Shaping a minibinder for an isochorismatase-like protein

A surface that mixes oily side chains, bare backbone and charged groups asks several things of a binder at once: it must cover the nonpolar parts closely without leaving polar groups cut off from water and unpaired. The site considered here, on an isochorismatase-like domain-containing protein from Alphaproteobacteria, poses that problem. All structures and outcomes below are computed, and none is measured.

Target sequence: MATNRTNMTQDVALLLLDLQNEMVDPTGKIGKGGLAPIVAERKVLQNARRALDAARARSNPVIHVRLGFRADYADAVSVAPRISRLKEHNAAILGTWGTEFPEILAPAENELIFTKQCVNPFFNTGLLNWLLQRGVKHVVLGGVVTNLVVEATARAADDAGLAVTVLEDVCAAPSAEWHAFSIEKMLPLFATISTSPQFAA

Starting binder, 73 residues: SDIELTEEQERKVDRFVAAVKAGDPISDDLTPEEREAIDGFYLFVAYYGPGLSASELREKAVEAIKEYLRERQ

Structure prediction before any mutation:
Amino acid sequence: MATNRTNMTQDVALLLLDLQNEMVDPTGKIGKGGLAPIVAERKVLQNARRALDAARARSNPVIHVRLGFRADYADAVSVAPRISRLKEHNAAILGTWGTEFPEILAPAENELIFTKQCVNPFFNTGLLNWLLQRGVKHVVLGGVVTNLVVEATARAADDAGLAVTVLEDVCAAPSAEWHAFSIEKMLPLFATISTSPQFAA
Amino acid sequence: SDIELTEEQERKVDRFVAAVKAGDPISDDLTPEEREAIDGFYLFVAYYGPGLSASELREKAVEAIKEYLRERQ
């Protein structure tokens, strides 16, 4: 029997990955160091909004994924050098502006936020179980950075039996070369490569 | 962009990038504005881009400083 939930198309979900103030805002601790200019040049936030608007219009589930830690980082288990530097700058602490989202991508009430402490958004978040239990069969990805969280998500989703589409104009990497390698050489092994205009069409 | 770095600022960026690549101490002859941009650059490189080449690092450091300055015009 139908429920009182909307007649949303549950088999396609939009996942926006780490598009949070710390990473993408020109005053964010990582964004100010180089990522925000790349995001701006590629119009990643505007392209993400186009995809977001389309998913909302179709009632596709929308998932906002963020990197976030306790203020004491007791929940950080990785010992990789990148995590040590992050702790030294007090970056990505939950309850701070850095783990919130840009206004243009602000989550709506019916959209979920999953917080992760590692690269893989499915690890210890419940996200994969949520997707499978809801009958999602196809994830559409965008986020920063292309060669890290986007690749990790695509590989994990493919391993879980989900169809994957990557909106390449909703992604950015530390360099154009790194982005191109992921989009042209790696991600096509796991995913269909598309764009936000094609998704919104 | 409508902001260009001075030759002095560009030389400071070159020394900074060289120090980052070499693992050397960071020069403390930077202005407060330059220091703030460079702190973020350290985090950006360590978290996302330790494999960037020296020329890529320079390009991104220059753009980060320009963007920081542009927002304070």

The starting binder meets the target mainly through its second helix, with help from the following loop and third helix. Edits always refer to binder residues, and target residues are marked as such. Each mutant is made from the best design so far, called the parent, and compared with it.

The first mutant is Tyr42Glu/Leu52Lys/Glu56Gln, and its predicted binding is on par with the parent's. Binder Tyr42 rests against target Arg85, and glutamate turns that contact into a salt bridge. In the loop, binder Lys52 trades leucine's contact with target Trp178 for a hydrogen bond to the backbone of target Pro174. Binder Gln56 removes a negative charge near target Glu177, and the backbone of binder Gly51 gains a hydrogen bond to target Ser175. These polar gains may only repay the lost packing and the cost of shedding water. The parent stays.

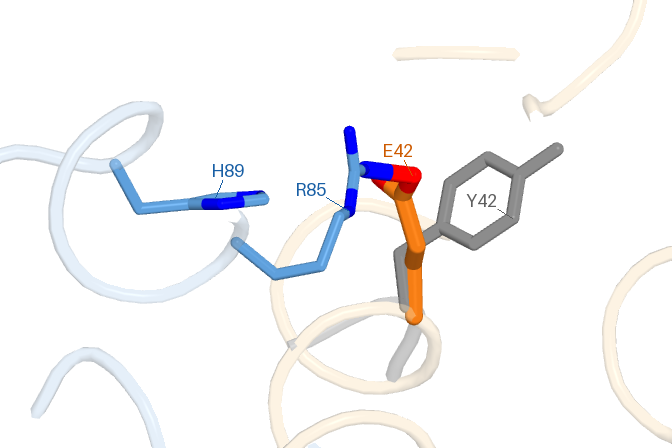
Tyr42Glu beside target Arg85 and His89, with the old side chain in gray, the new one in orange and target residues in blue. These views use one predicted model apiece and draw its polar contacts as dashes; the text follows the consensus of the predictions, so the two can differ.

For Tyr48Phe/Lys60Tyr/Ala64Gly, the computed verdict is detrimental. In the parent, binder Tyr48 lies in a nonpolar patch formed by target Met23, Ile30, Leu35, Val145 and Leu148, while binder Lys60 donates a hydrogen bond to the backbone of target Pro174. The mutant cannot be placed reliably on the target. The missing hydroxyl, the missing lysine or a helix loosened by glycine could each be responsible.

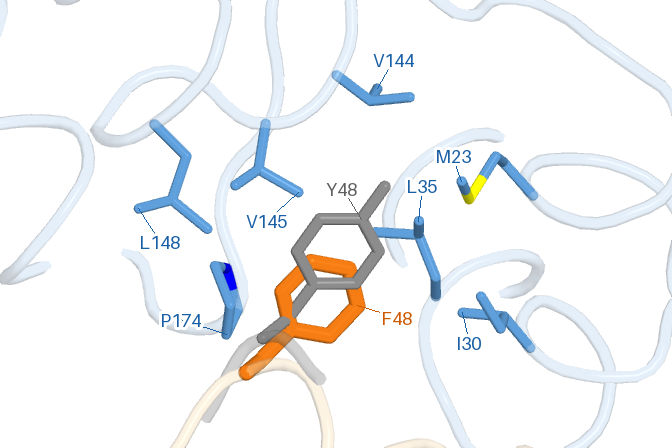
Tyr48Phe among target Met23, Ile30, Leu35, Val145 and Leu148.

If the binder takes on Gly40His/Tyr47Asp/Ala64Arg, its complex is expected to form far less readily. Binder Tyr47 normally lies against target Ile30, Arg82 and Leu86. Aspartate might seem a good partner for the arginine, but it is short and poorly suited to the nonpolar neighbours. Histidine also adds bulk where binder Gly40 skims target Lys29, Lys32 and Gly33. With no dependable model of this complex, both explanations remain inferences.

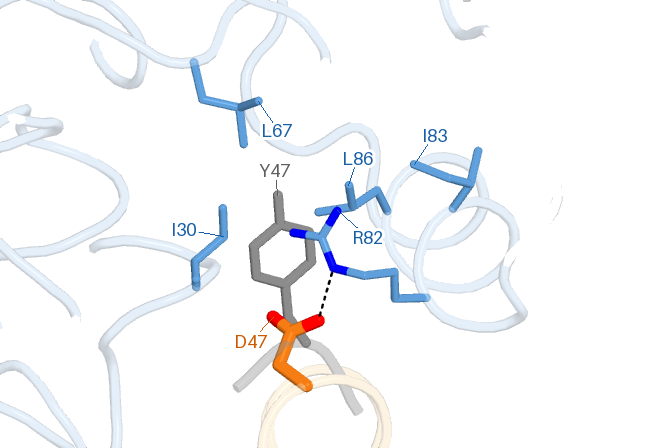
Tyr47Asp with target Ile30, Leu67, Arg82, Ile83 and Leu86.

With Ala64Ile, predicted binding appears enhanced. Binder Ala64, in the third helix, has no lasting contact with the target, whereas isoleucine just reaches target Gly33. Glycine leaves its backbone exposed, so a larger nonpolar group may usefully cover it. The contact is light, however, and better packing within the binder could also contribute. This mutant becomes the parent.

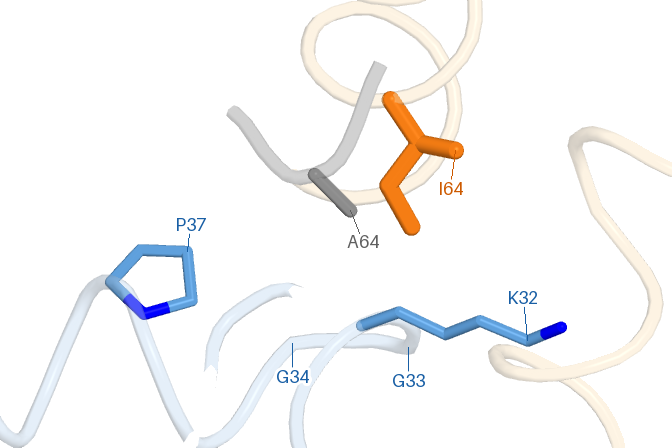
Ala64Ile near target Lys32, Gly33, Gly34 and Pro37.

Next comes Phe44Leu/Ala46Leu/Ile64Met, whose modelled binding is far weaker than the parent's. The ring of binder Phe44 spans target Ile30, Gly33, Gly34, Leu35 and Pro174, and a flat aromatic face suits such a glycine-rich surface. Leucine probably covers it less well. Yet the other edits alter binder Ala46, against target Arg85, and binder Ile64, beside target Gly33, and no trustworthy arrangement emerges to help separate their effects.

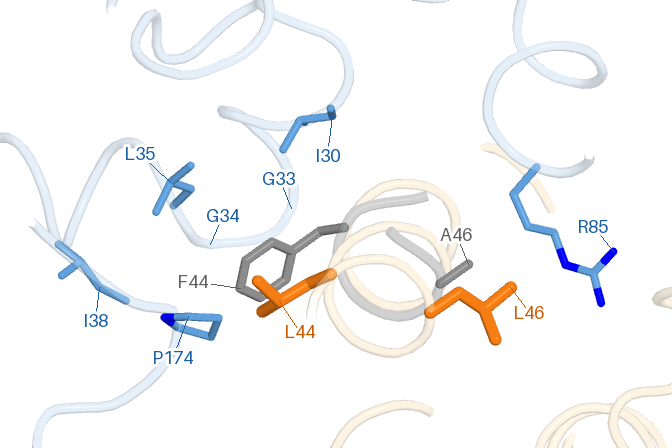
Phe44Leu/Ala46Leu with target Ile30, Gly33, Gly34, Leu35, Arg85 and Pro174.

The prediction for Phe41Val/Phe44Tyr/Gly51Ala is unfavorable. Binder Val41 still meets target Gly33, and binder Tyr44 keeps the partners that phenylalanine had. Binder Ala51 now presses on target Pro174 and Trp178, while binder Leu52 loses its hold on that tryptophan. The contacts do not clearly explain the decline; a partly buried hydroxyl, a smaller side chain at position 41 or a loop deprived of glycine's flexibility might underlie it.

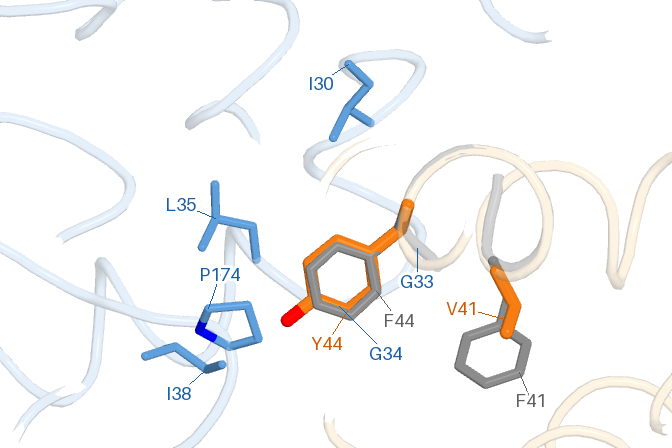
Phe41Val/Phe44Tyr beside target Ile30, Gly33, Gly34, Leu35 and Pro174.

Given Gly49Leu/Leu52Ala, the complex is predicted to form less readily. These edits move a leucine along the binder's loop. Binder Leu49 settles against target Pro174 and Trp178, which glycine only grazed, while binder Ala52 retains just a faint contact with the tryptophan. Binder Phe41 also slips off target Gly33. Supplying similar nonpolar bulk from another position is apparently not an equal exchange, perhaps because the loop must change shape.

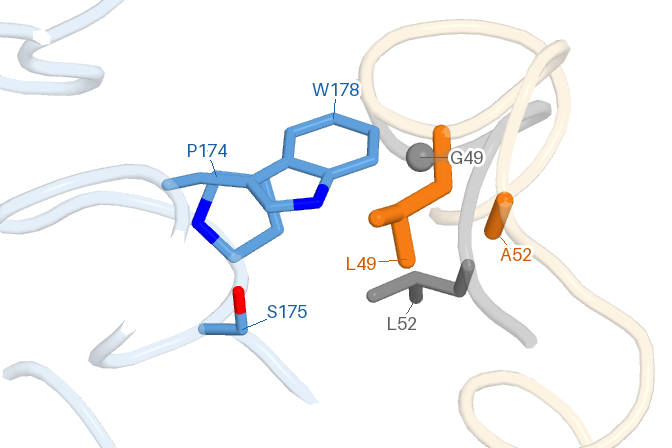
Gly49Leu/Leu52Ala next to target Pro174, Ser175 and Trp178.

In the presence of Phe41Gln, computed binding appears greatly diminished. Both side chains touch target Gly33, so that contact says little about the loss. Farther away, binder Leu52 leaves target Trp178, binder Glu56 moves away from target Glu177, and the backbone of binder Gly51 bonds to target Ser175. Such distant shifts suggest that phenylalanine helps hold the binder's helices in position, a job that polar glutamine would do poorly.

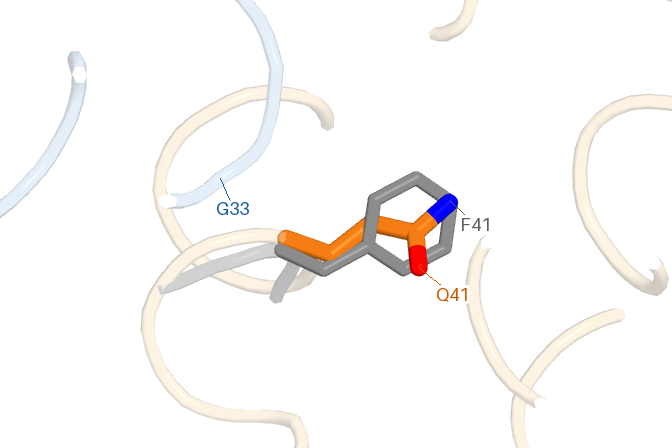
Phe41Gln beside target Gly33.

The mutant Tyr42Ile/Lys60Phe is assessed next, and its predicted binding is stronger than the parent's. Binder Ile42 keeps the contact with target Arg85. Binder Phe60 gives up lysine's hydrogen bond to target Pro174 and instead lies on target Gly34 and Ile38. Burying that surface plausibly outweighs the bond, even as binder Asp39 loses a hydrogen bond to target His89 and binder Phe41 leaves target Gly33. Neither edit is tested alone, and both pass into the new parent.

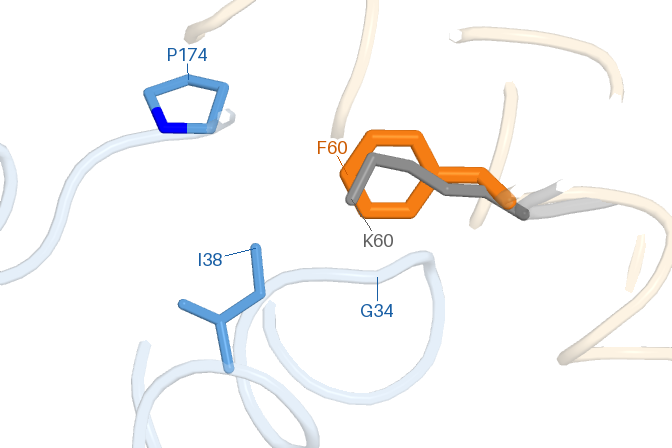
Lys60Phe with target Gly34, Ile38 and Pro174.

For Tyr48Met, the modelled effect is detrimental. Methionine still reaches target Met23, Ile30, Leu35 and Val145, but misses target Leu148. Binder Phe44 also loses target Ile30, and binder Ile64 loses target Gly33, although the backbone of binder Gly23 gains a hydrogen bond to target Arg85. Nonpolar character alone seems insufficient here: a slender, flexible chain probably fills the patch less completely than tyrosine does.

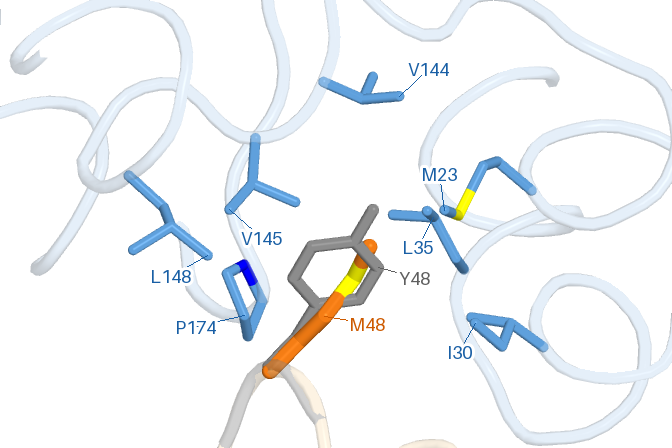
Tyr48Met among target Met23, Ile30, Leu35, Val145 and Leu148.

If the binder undergoes Gly40Leu/Tyr47Pro, the complex is expected to form much less readily. In this parent, binder Tyr47 contacts target Ile30, Leu67, Arg82 and Leu86. Proline removes the aromatic ring and lacks the backbone hydrogen that helical bonding needs, while leucine may crowd the close approach of binder Gly40 to the target. The mutant's placement is too uncertain to tell which matters more.

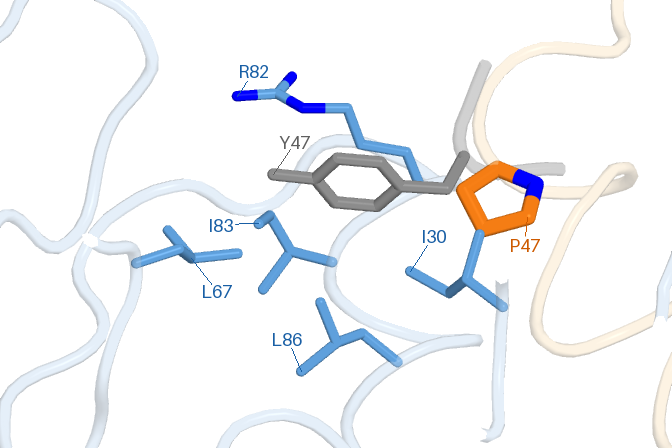
Tyr47Pro, overlaid on the parent's pose, with target Ile30, Leu67, Arg82, Ile83 and Leu86.

With Phe44Tyr/Tyr48Ile, predicted binding appears sharply reduced. The parent's rings at these positions share target Ile30 and Leu35, forming a continuous nonpolar face. Isoleucine is shorter than tyrosine and branches near the backbone, so it probably cannot reach as far, and the added hydroxyl at binder position 44 may lack a partner. No settled complex is available to check either idea.

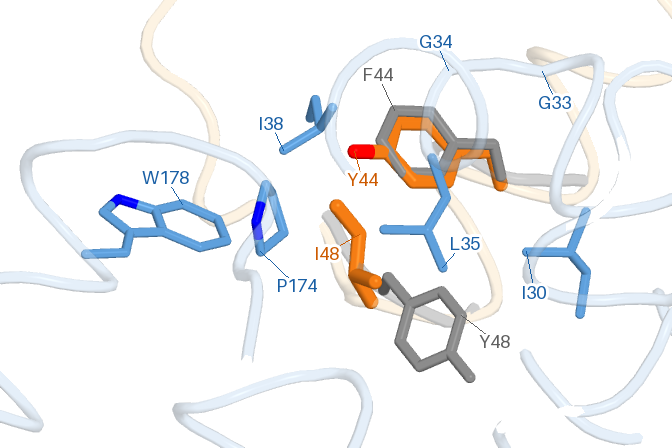
Phe44Tyr/Tyr48Ile near target Ile30, Gly33, Gly34, Leu35, Pro174 and Trp178.

Now consider Ile42Val/Tyr48Met/Ile64Lys, whose computed binding is far weaker than the parent's. Methionine at binder position 48 is already unfavorable alone. Here valine also shortens the side chain against target Arg85, and lysine puts a charge where binder Ile64 covered target Gly33. The larger loss suggests that one or both add harm, though the mutant's own contacts cannot be established.

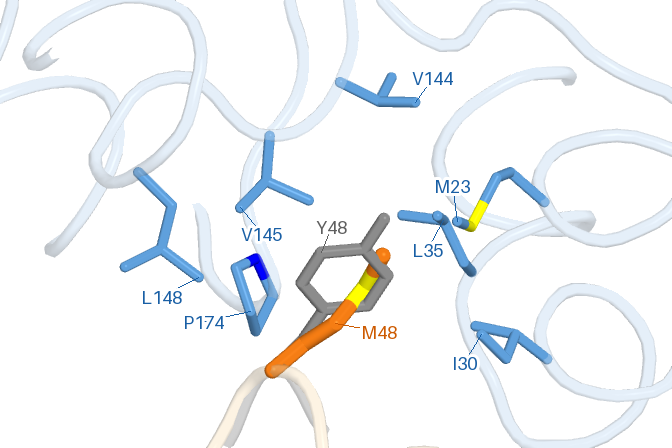
Tyr48Met with target Met23, Ile30, Leu35, Val144, Val145, Leu148 and Pro174.

For Val20Gly/Glu36Asp/Phe60His, the predicted verdict is beneficial. Binder Glu36 only brushes target Lys32, but the shorter aspartate forms a salt bridge with it. Binder His60 keeps a ring against target Ile38 and restores the hydrogen bond to the backbone of target Pro174, combining features of the earlier phenylalanine and lysine. Binder position 20 has no steady target contact before or after. Backbone hydrogen bonds shift too: binder Gly23 gains one to target Arg85, and binder Asp39 loses one to target His89. The new polar pairings are a plausible cause, but no single edit can be credited. All three are carried forward.

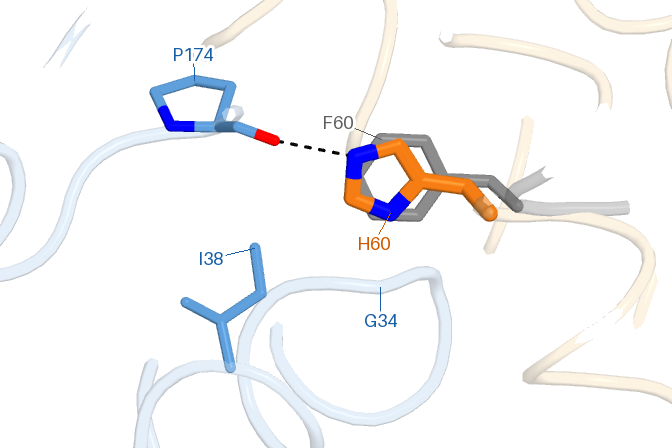
Phe60His beside target Gly34, Ile38 and Pro174.

Once the binder carries Tyr48Ala/Leu52Lys/Ile64Met, its complex is predicted to form far less readily. Binder Ala48 touches only target Val145 and Pro174, giving up most of the nonpolar patch. Binder Lys52 loses target Trp178, and binder Met64 no longer holds target Gly33. Binder Tyr47 shifts from target Leu86 toward target Met23, perhaps into the vacated space, and the salt bridge from binder Asp36 disappears. The scattered new contacts seem unable to replace so much packing.

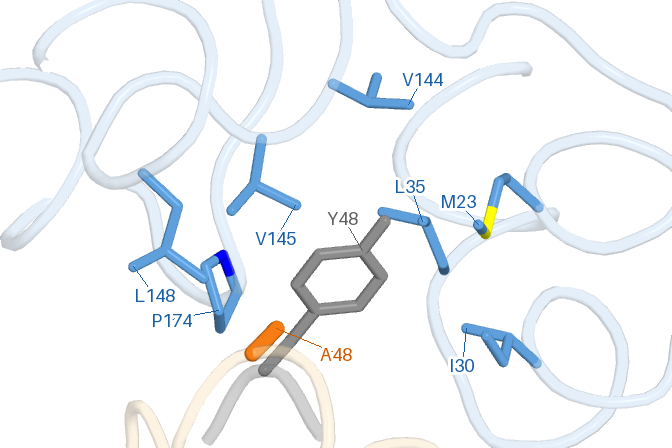
Tyr48Ala among target Met23, Ile30, Leu35, Val145 and Leu148.

In the presence of Asp39Thr/Leu52Val/Glu56Trp, modelled binding appears greatly diminished. Binder Glu56 sits near the like charge of target Glu177, but in this parent it also touches and hydrogen bonds to target Ser175. Tryptophan removes the repulsion at the likely cost of that bond, and may be too bulky. Valine may also fall short of target Pro174 and Trp178, while binder Asp39 has only a glancing contact with target His89 to lose. These are guesses, as the mutant finds no convincing orientation.

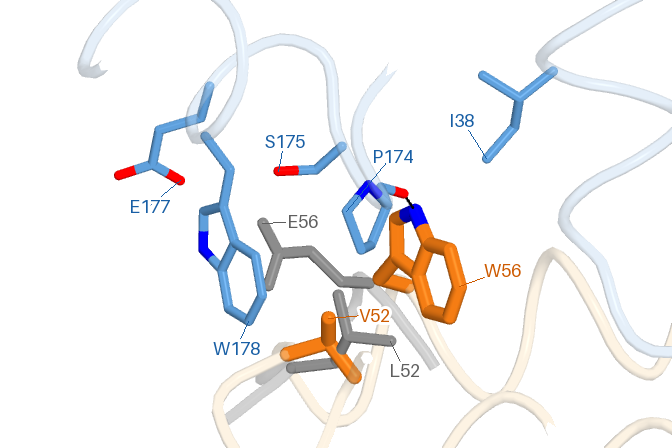
Leu52Val/Glu56Trp near target Pro174, Ser175, Glu177 and Trp178.

Turning to Phe44Gln/Gly49Phe, predicted binding is much weaker than the parent's. Glutamine puts a flexible amide where binder Phe44 covered target Ile30, Gly33, Gly34, Leu35 and Pro174. A new ring at binder position 49, near target Trp178, does not rescue the design and may itself strain the loop. The bound geometry is unresolved, so the blame cannot be divided.

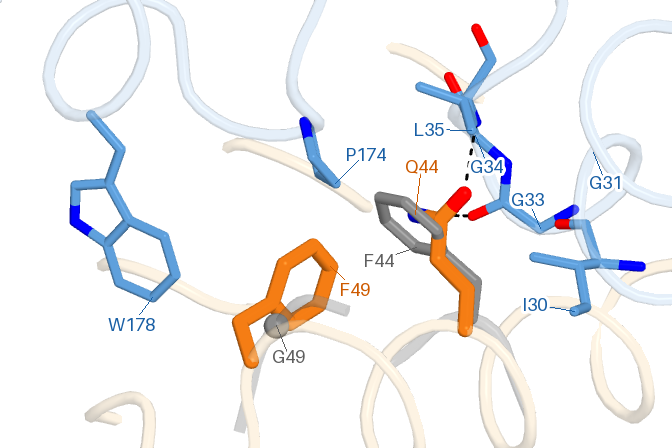
Phe44Gln/Gly49Phe with target Ile30, Gly33, Gly34, Leu35, Pro174 and Trp178.

For Tyr48Gln, the computed effect is severely detrimental. Of tyrosine's partners, glutamine keeps only target Val145, and binder Phe44 loses target Ile30 as well. The backbone of binder Asp39 regains its bond to target His89, to little apparent benefit. This single edit suggests that the patch needs both bulk and nonpolar surface, consistent with the milder loss for methionine.

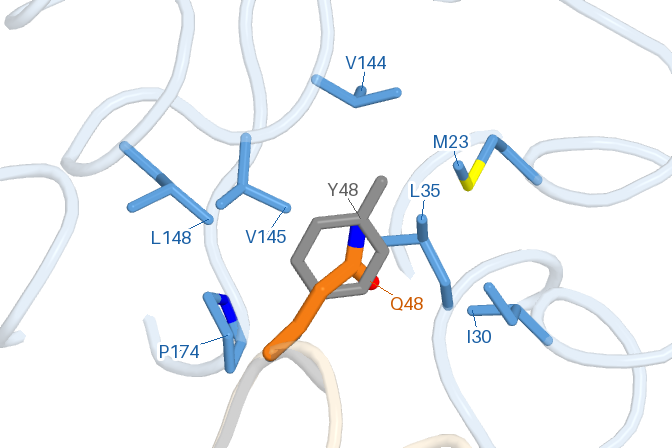
Tyr48Gln among target Met23, Ile30, Leu35, Val145 and Leu148.

The best design overall is the parent produced by Val20Gly/Glu36Asp/Phe60His. It differs from the start by Val20Gly/Glu36Asp/Tyr42Ile/Lys60His/Ala64Ile and is predicted to bind far better, with a confidently modelled interface.

Final sequence: SDIELTEEQERKVDRFVAAGKAGDPISDDLTPEERDAIDGFILFVAYYGPGLSASELREHAVEIIKEYLRERQ

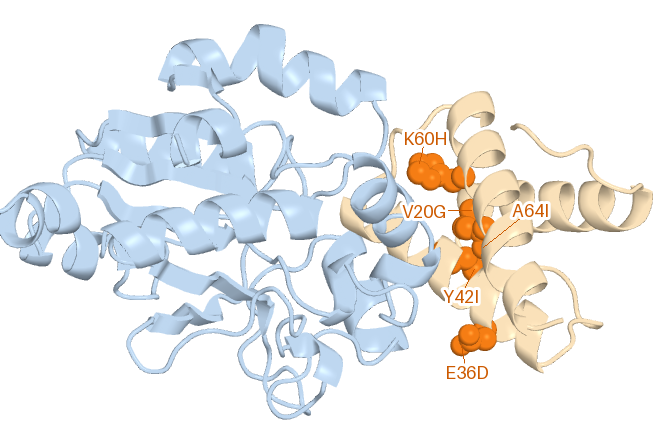
The whole final complex, with the target in pale blue, the binder in pale orange and side chains that differ from the start as orange spheres.

Against this target, the predictions favor an aromatic core on the binder's second helix: Phe44 over target Gly33 and Gly34, Tyr47 against target Ile30, Arg82 and Leu86, and Tyr48 in the patch running from target Met23 to Leu148. The evidence is most direct for binder Tyr48, since the other two change only alongside further edits. Binder Leu43 and Ala46 flank this core against target Arg85, binder Leu52 covers target Pro174 and Trp178, and binder Phe41 is worth keeping despite its sparse contacts.

The predicted gains come around that core. They favor isoleucine at binder position 64 and, as parts of combined edits, isoleucine at 42, a ring that can donate a hydrogen bond at 60, and aspartate at 36 facing target Lys32. They argue against shrinking the core rings or replacing them with polar chains and, less directly, against adding bulk at binder Gly40 or the loop glycines 49 and 51. New polar contacts look most promising where they leave the nonpolar core intact.